# Side-chain edits in a minibinder against FliW

The target is the bacterial flagellar assembly factor FliW.

Target sequence: MKLTTVRFGEIDIDESRIFDFVLPLIGFDMLKKFVILEPNKETLFKWLQSVEDPGLAFPIISVSNLNFDYTIDLPDNVVEALKITNVESLLVMNITSIPQDDPKGTTINLLAPLVFNIDTQTAGQVVLSGSGYDISYPMFKNN

Starting binder sequence: EQNANGYDLSPGSPDFRKVRRWLREIFEDDPEVEVEVEILDVEKDYFVFEATVYKDGKEVGRRTLRAYTPALVALSAAIFASKALKKYEEEQ

Computed backbone of the complex, before any changes:
């Protein structure tokens, strides 16, 4: 299908790659359908693009690209909502905030990761209550 | 080398100078570290680039990466550099 985006213009996407956010993005409860824009595997930052709002996309990254351990325990309600039966089908990504003209100040939301189930094409933003993880964790020291 | 959105990362361009400045800022507290970026190609919306990391003049790591914007080129190079430096220090 053709998708209109503010950032990337018109792009062709495979409809089978659209995720249904059964647990909504916080602050965007009315937007349910998103696609991960990834031109190839050597791209560290990916874009979570709304299918419904051309102007809404979030830069996301896997913590596996970073120098720290990140362990999450998924609550039972998340496992049930995403119909998780196979851990190998899960993709965990985190939203980043990249200040314009100041990339050194980039932060990553470790408190509320995005969890994608590629077997069901469902996803959700999960708040890791009580984990101690920071919503605005500095990507680089000396912030 | 412009991508489809008009960013130009040719050597000496304003956007390329920003990438170099941001990398110096990210590593300003580590003067022995130098991170270099070479643009190899432009693929549709993405720059293909090589990030090379030096510590005390010695090459520590090298990787081909892709990124959409000058800011993401700098961030991706810095993330790779940080990981390569940690591995290098653990092997010392």
């Amino acid at each position: 299908m053709k998708l209109t985006t503010v950032r990337f213009g018109e792009i062709d996407i495979d409809e089978s790659r659209i995720f249904d956010f059964v647990l909504p993005l916080i602050g965007f409860d009315m937007l349910k359908k998103f696609v991960i824009l990834e031109p190839n595997k050597e791209t560290l930052f990916k874009w979570l693009q709304s299918v419904e709002d051309p102007g809404l996309a979030f830069p996301i990254i896997s913590v596996s690209n970073l120098n720290f351990d990140y362990t999450i325990d998924l609550p039972d309600n998340v496992v049930e909502a995403l119909k998780i039966t196979n851990v190998e089908s899960l993709l965990v990504m985190n939203i980043t905030s990249i200040p314009q003209d100041d990339p050194k100040g980039t932060t990553i939301n470790l408190l509320a990761p995005l969890v994608f189930n590629i077997d069901t094409q469902t996803a959700g933003q999960v708040v890791l209550s009580g984990s101690g993880y920071d919503i605005s964790y500095p990507m680089f020291k000396n912030n | 080398e412009q991508n489809a959105n008009g960013y130009d990362l040719s050597p000496g361009s304003p956007d390329f100078r920003k990438v170099r400045r941001w990398l110096r800022e990210i590593f300003e507290d580590d003067p022995e570290v130098e991170v270099e970026v070479e643009i190899l190609d432009v693929e549709k919306d993405y720059f293909v680039f090589e990030a090379t990391v030096y510590k005390d003049g010695k090459e520590v790591g090298r990787r081909t990466l892709r990124a959409y914007t000058p800011a993401l080129v700098a961030l991706s190079a810095a993330i790779f550099a940080s990981k390569a430096l940690k591995k290098y220090e653990e092997e010392q």

All structures and binding outcomes described here are computed predictions, not measurements.

## 1. L72S

L72S, in binder helix 2, is predicted to weaken binding and is discarded. Leucine rests against target F45 and W47, whereas serine holds no steady contact, and two polar links to target D101 also disappear. A small hydroxyl side chain probably covers this aromatic patch poorly.

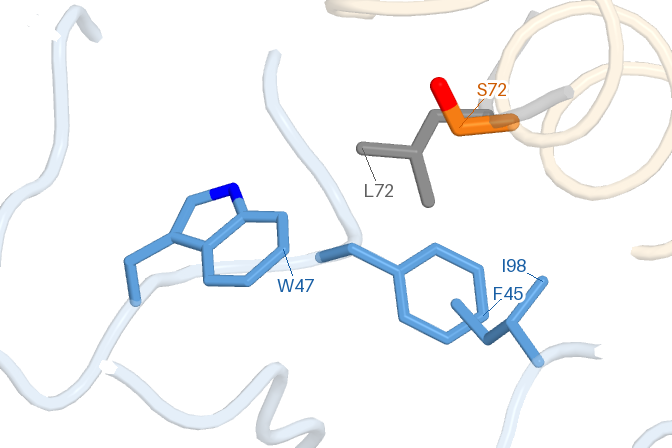
L72S beside target F45, W47 and I98, with the old side chain gray, the new one orange and target residues blue. Here and below, any dashes link polar atoms that lie close in one sampled model; some don't hold up in repeat predictions, and the text doesn't count them.

## 2. R66A

With R66A, in binder strand 3, computed binding goes up, and this mutant becomes the parent sequence. Alanine gives up arginine's contact with target N40 but keeps the backbone hydrogen bond to target E42, while binder Y68 gains contact with target E38. The backbone pairing seems to matter more here than a long side chain.

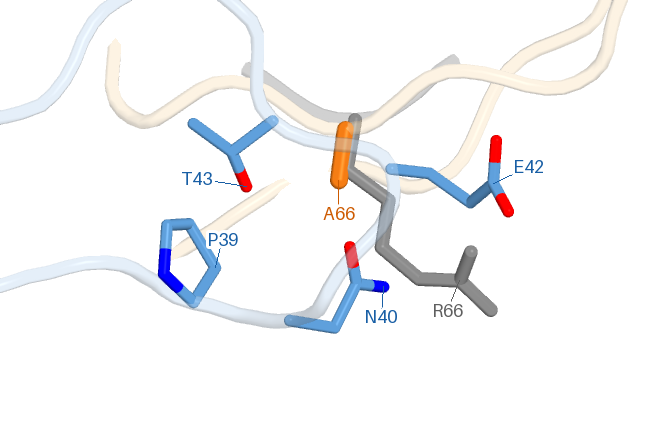
R66A with target P39, N40, E42 and T43.

## 3. A66N

Predicted affinity holds steady with A66N, so alanine stays. Asparagine preserves the strand's backbone bond, touches target E42 and hydrogen-bonds to target N40. A compact neutral amide appears to fit, although its extra contacts bring no clear benefit.

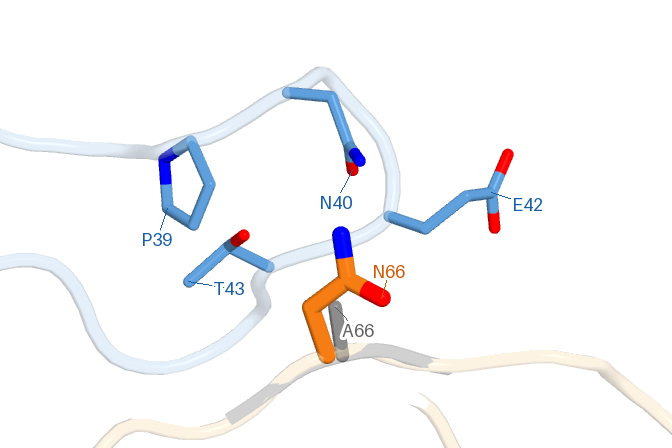
A66N near target N40 and E42.

## 4. S76W

S76W, in binder helix 2, is predicted to bind far worse and is dropped. Serine lies against target L44, and with tryptophan the binder can no longer be placed reliably. The indole ring is probably too large for the space between helix and target.

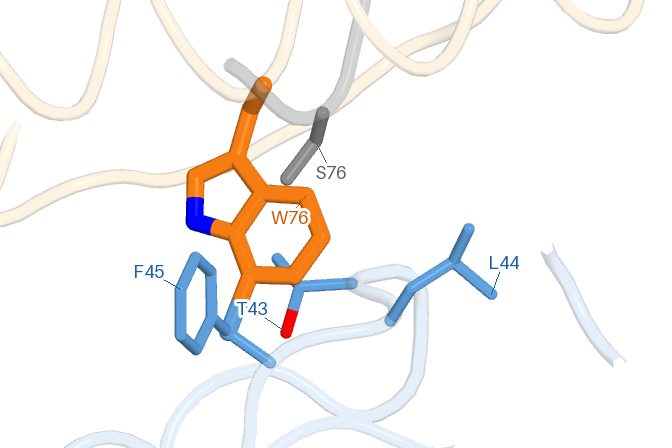
S76W alongside target T43, L44 and F45.

## 5. R63N

R63N, in binder strand 3, leaves computed binding about the same and is not kept. Arginine forms a salt bridge with target E42, while asparagine finds no lasting partner. That charge pair therefore appears dispensable.

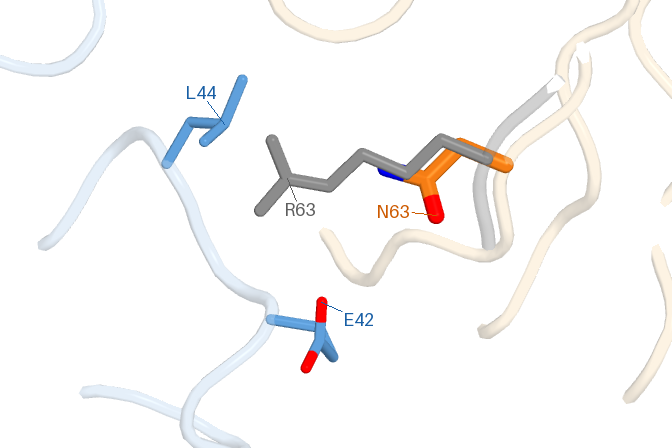
R63N with target E42 and L44.

## 6. K86Y

The K86Y mutant is predicted to bind about as well as the parent sequence, which is retained. In binder helix 2, both side chains lie against target N67, but only lysine hydrogen-bonds to its backbone. Either that bond contributes little or the tyrosine ring makes up for it.

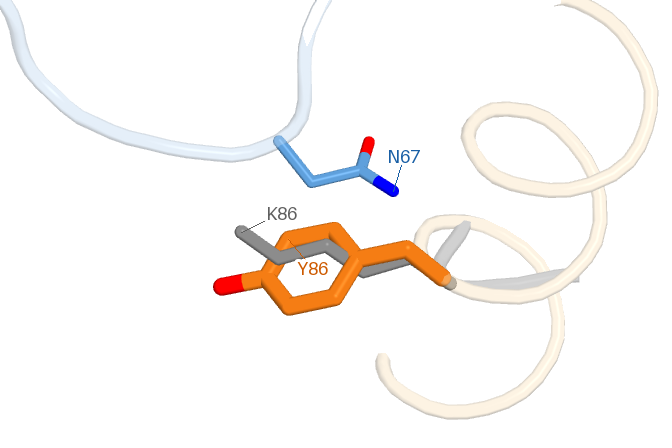
K86Y next to target N67.

## 7. L75F

Predicted affinity falls sharply with L75F, in binder helix 2, and the edit is rejected. Leucine nestles among target F45, I98, P103 and F140, whereas phenylalanine yields no trustworthy arrangement of the complex. Although the site is hydrophobic, a rigid, larger ring probably overfills it.

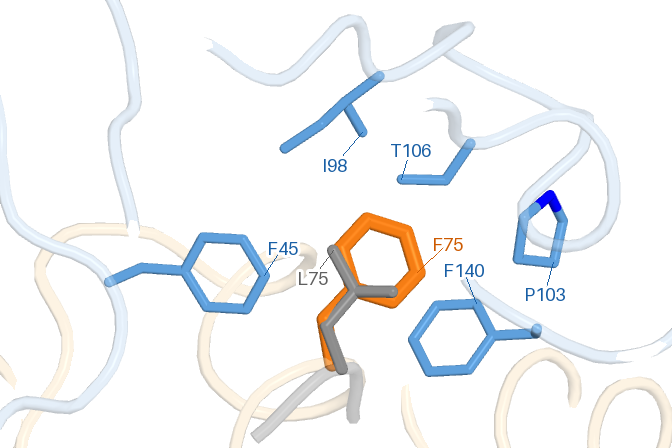
L75F among target F45, I98, P103 and F140.

## 8. L75V

L75V is predicted to strengthen binding and joins R66A in the parent sequence. Valine no longer reaches target I98 but still meets F45, P103 and F140. Elsewhere, binder Y46 and A66 gain contact with target N40, and A66 with target T43, while binder E25 and E28 lose their polar links to target K104. The smaller hydrophobic residue may let the binder settle more comfortably, consistent with the result for phenylalanine.

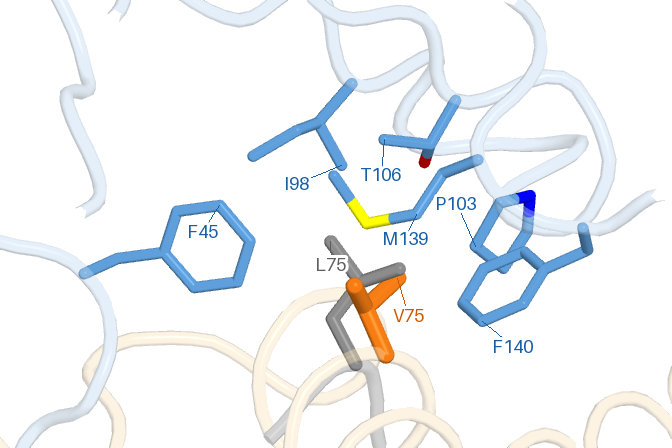
L75V with target F45, I98, P103 and F140.

## 9. I26W

Computed binding goes down steeply with I26W, in binder helix 1, so isoleucine remains. Tryptophan keeps the contacts with target K104 and F140 and adds target P103, while binder A66 loses touch with target T43. These changes do not explain so large a loss, though crowding is possible.

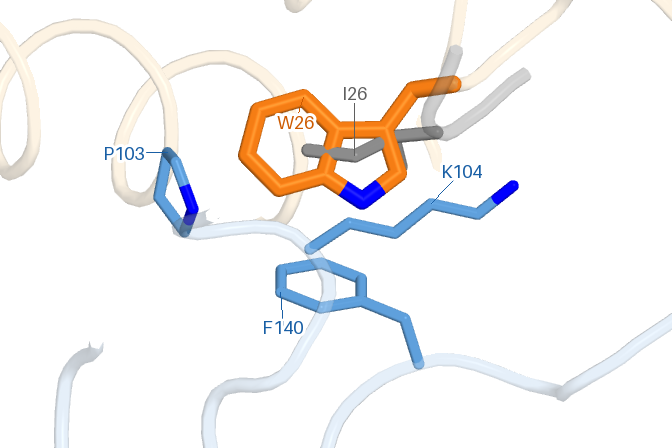
I26W beside target P103, K104 and F140.

## 10. D29R

D29R, in a binder loop, makes little difference to predicted affinity and is set aside. Aspartate touches target N142, and arginine extends to N143 as well. Tolerance of a charge reversal suggests that charge matters little beside this end of the target chain.

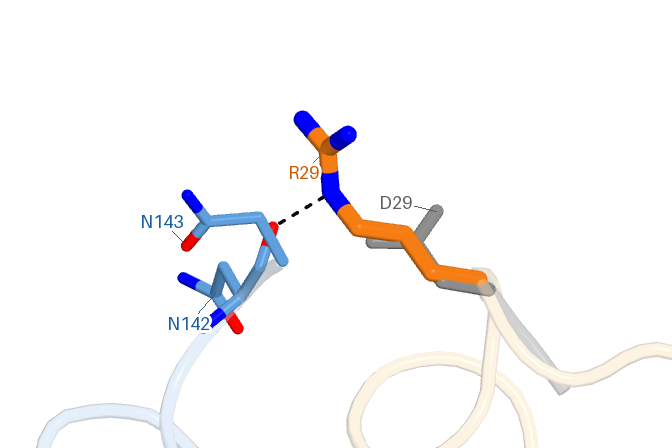
D29R near target N142 and N143.

## 11. I79V

With I79V, in binder helix 2, computed binding is essentially unchanged, and the parent sequence stands. Valine retains target L44, F45, L66 and F140, exchanging M139 for N65. Other contacts shift too, with binder L72 reaching target W47 and binder A66 leaving target N40 and T43. The hydrophobic cluster apparently tolerates a slightly shorter branched residue.

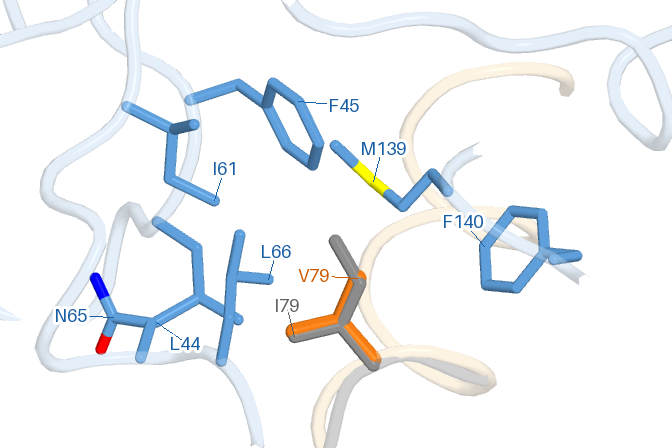
I79V among target L44, F45, N65, L66, M139 and F140.

## 12. D29E

D29E is predicted neither to strengthen nor to weaken binding appreciably, and is not adopted. Glutamate touches target N142 just as aspartate does. Together with the arginine mutant, this suggests a loop position permissive of both length and charge.

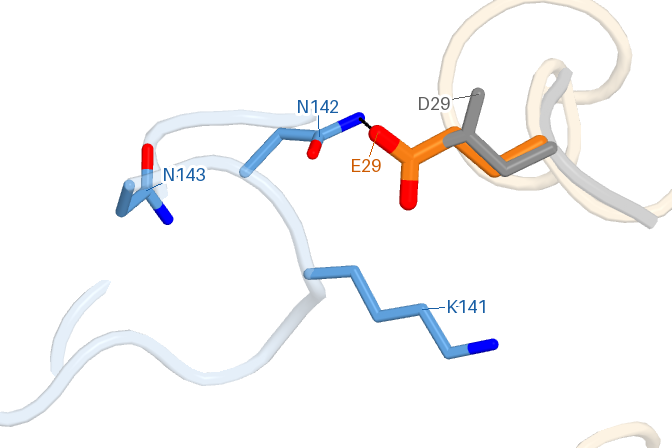
D29E with target K141, N142 and N143.

## 13. S76N

Predicted affinity stays level with S76N, so helix 2 keeps its serine. Asparagine maintains contact with target L44 and adds a hydrogen bond to its backbone. New hydrogen bonds also form elsewhere, to target T43 and R7, but binder L72 loses target F45. Gains and losses may cancel at a site that accepts modest growth but not tryptophan.

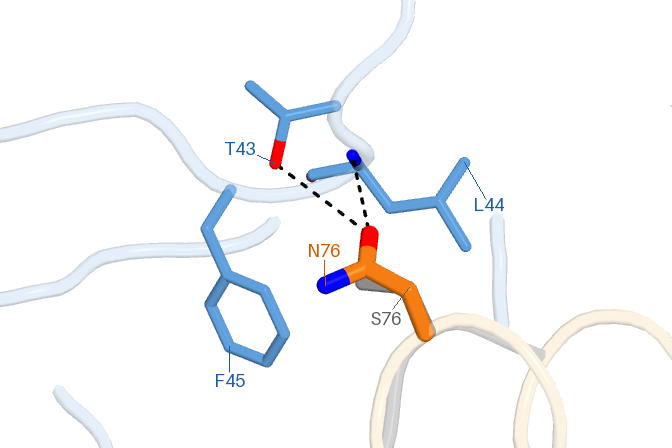
S76N beside target T43, L44 and F45.

## 14. Y68E

Predicted affinity rises with Y68E, in a binder loop, and the edit enters the parent sequence. Tyrosine lies against target F8, P39 and W47. Glutamate keeps the P39 contact and hydrogen-bonds to W47, while binder D45 now meets target F8. A carboxylate can accept a hydrogen bond from the indole NH, which plausibly underlies the gain.

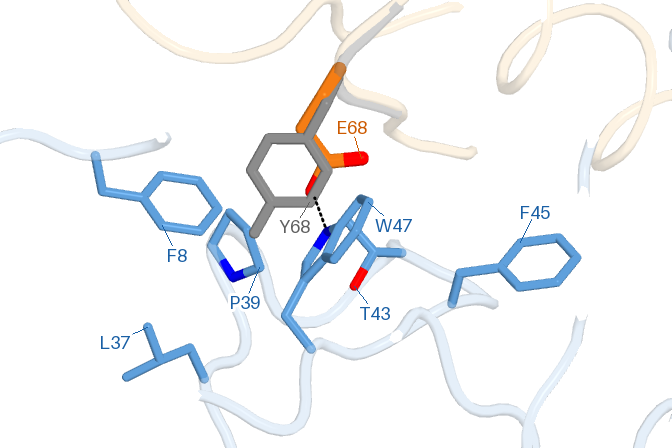
Y68E with target F8, P39 and W47.

## 15. E1Q

E1Q, at the binder's N terminus, has no appreciable effect on computed binding and is left out. Neither glutamate nor glutamine makes a persistent contact with the target, which probably explains the indifference.

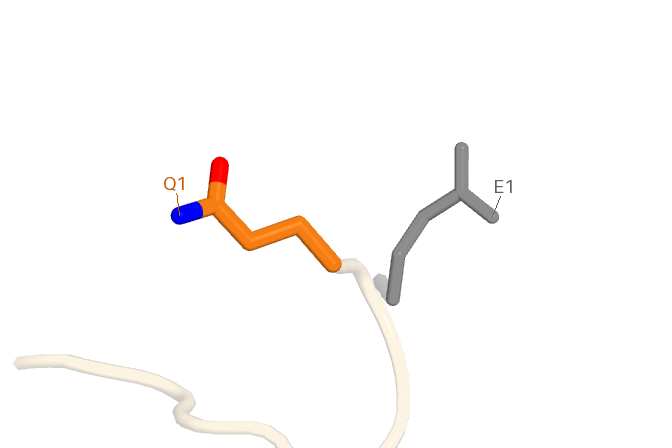
E1Q, with no target residue near enough to be drawn.

## 16. A66E

The A66E mutant is predicted to bind worse, and strand 3 keeps alanine. Glutamate preserves the contacts with target N40 and E42, including the backbone bond, and binder R63 gains a salt bridge to E42. However, binder E68 loses its hydrogen bond to target W47, and binder D45 and Y46 lose target F8 and P39, respectively. The long charged side chain may unsettle these loops.

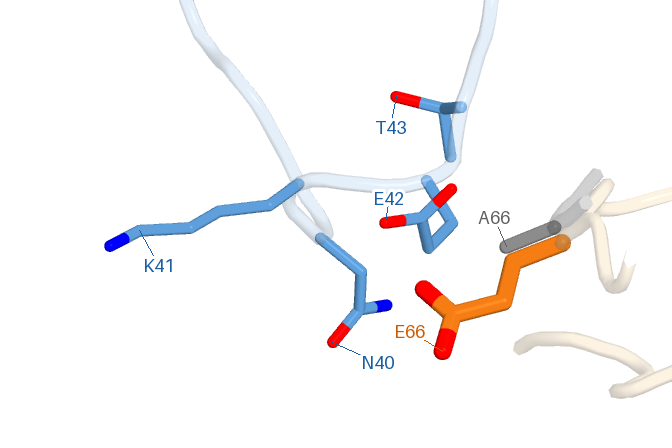
A66E near target N40, K41 and E42.

## 17. A66K

Computed binding goes down with A66K, which is not carried forward. Lysine keeps alanine's contacts and adds a salt bridge to target E42, yet binder D45 loses target F8 and binder E68 loses target P39. Since arginine, glutamate and lysine all trail alanine, the likely liability is a long charged side chain of either sign.

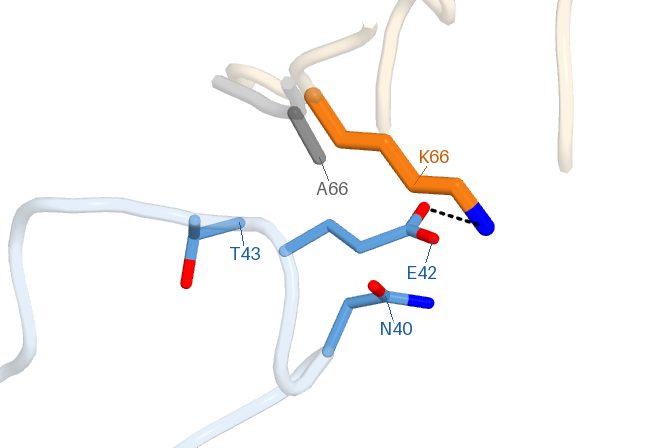
A66K alongside target N40, E42 and T43.

## What the predictions favor

The best design combines R66A, L75V and Y68E. Its interface is modelled with confidence, and it is predicted to bind far better than the starting binder.

Final binder sequence: EQNANGYDLSPGSPDFRKVRRWLREIFEDDPEVEVEVEILDVEKDYFVFEATVYKDGKEVGRRTLAAETPALVAVSAAIFASKALKKYEEEQ

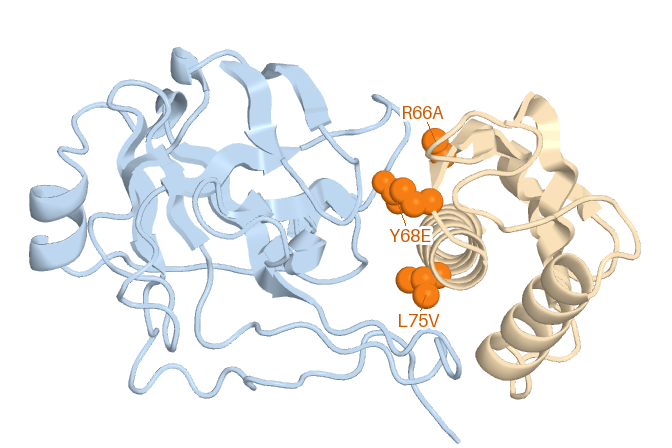
The final complex, with the target pale blue, the binder pale orange and the side chains changed by R66A, L75V and Y68E as orange spheres.

The predictions favor a closely fitted hydrophobic face on binder helix 2, where L72, V75, A78 and I79 cover the patch around target L44, F45 and F140. Position 72 prefers leucine to serine, position 75 does best with valine, position 79 accepts isoleucine or valine, and position 76 accepts serine or asparagine. Binder I26 adds aliphatic contact from helix 1.

Beside this core, the predictions favor a compact neutral residue at binder position 66, whose backbone pairs with target E42, and glutamate at binder position 68 as a hydrogen-bond partner for target W47. Binder positions 1, 29, 63 and 86 are insensitive to the edits tried, and an added hydrogen bond or salt bridge does not guarantee higher predicted affinity. The choices to avoid in the binder are bulky aromatics at 26, 75 and 76, a small polar residue at 72, and long charged side chains at 66.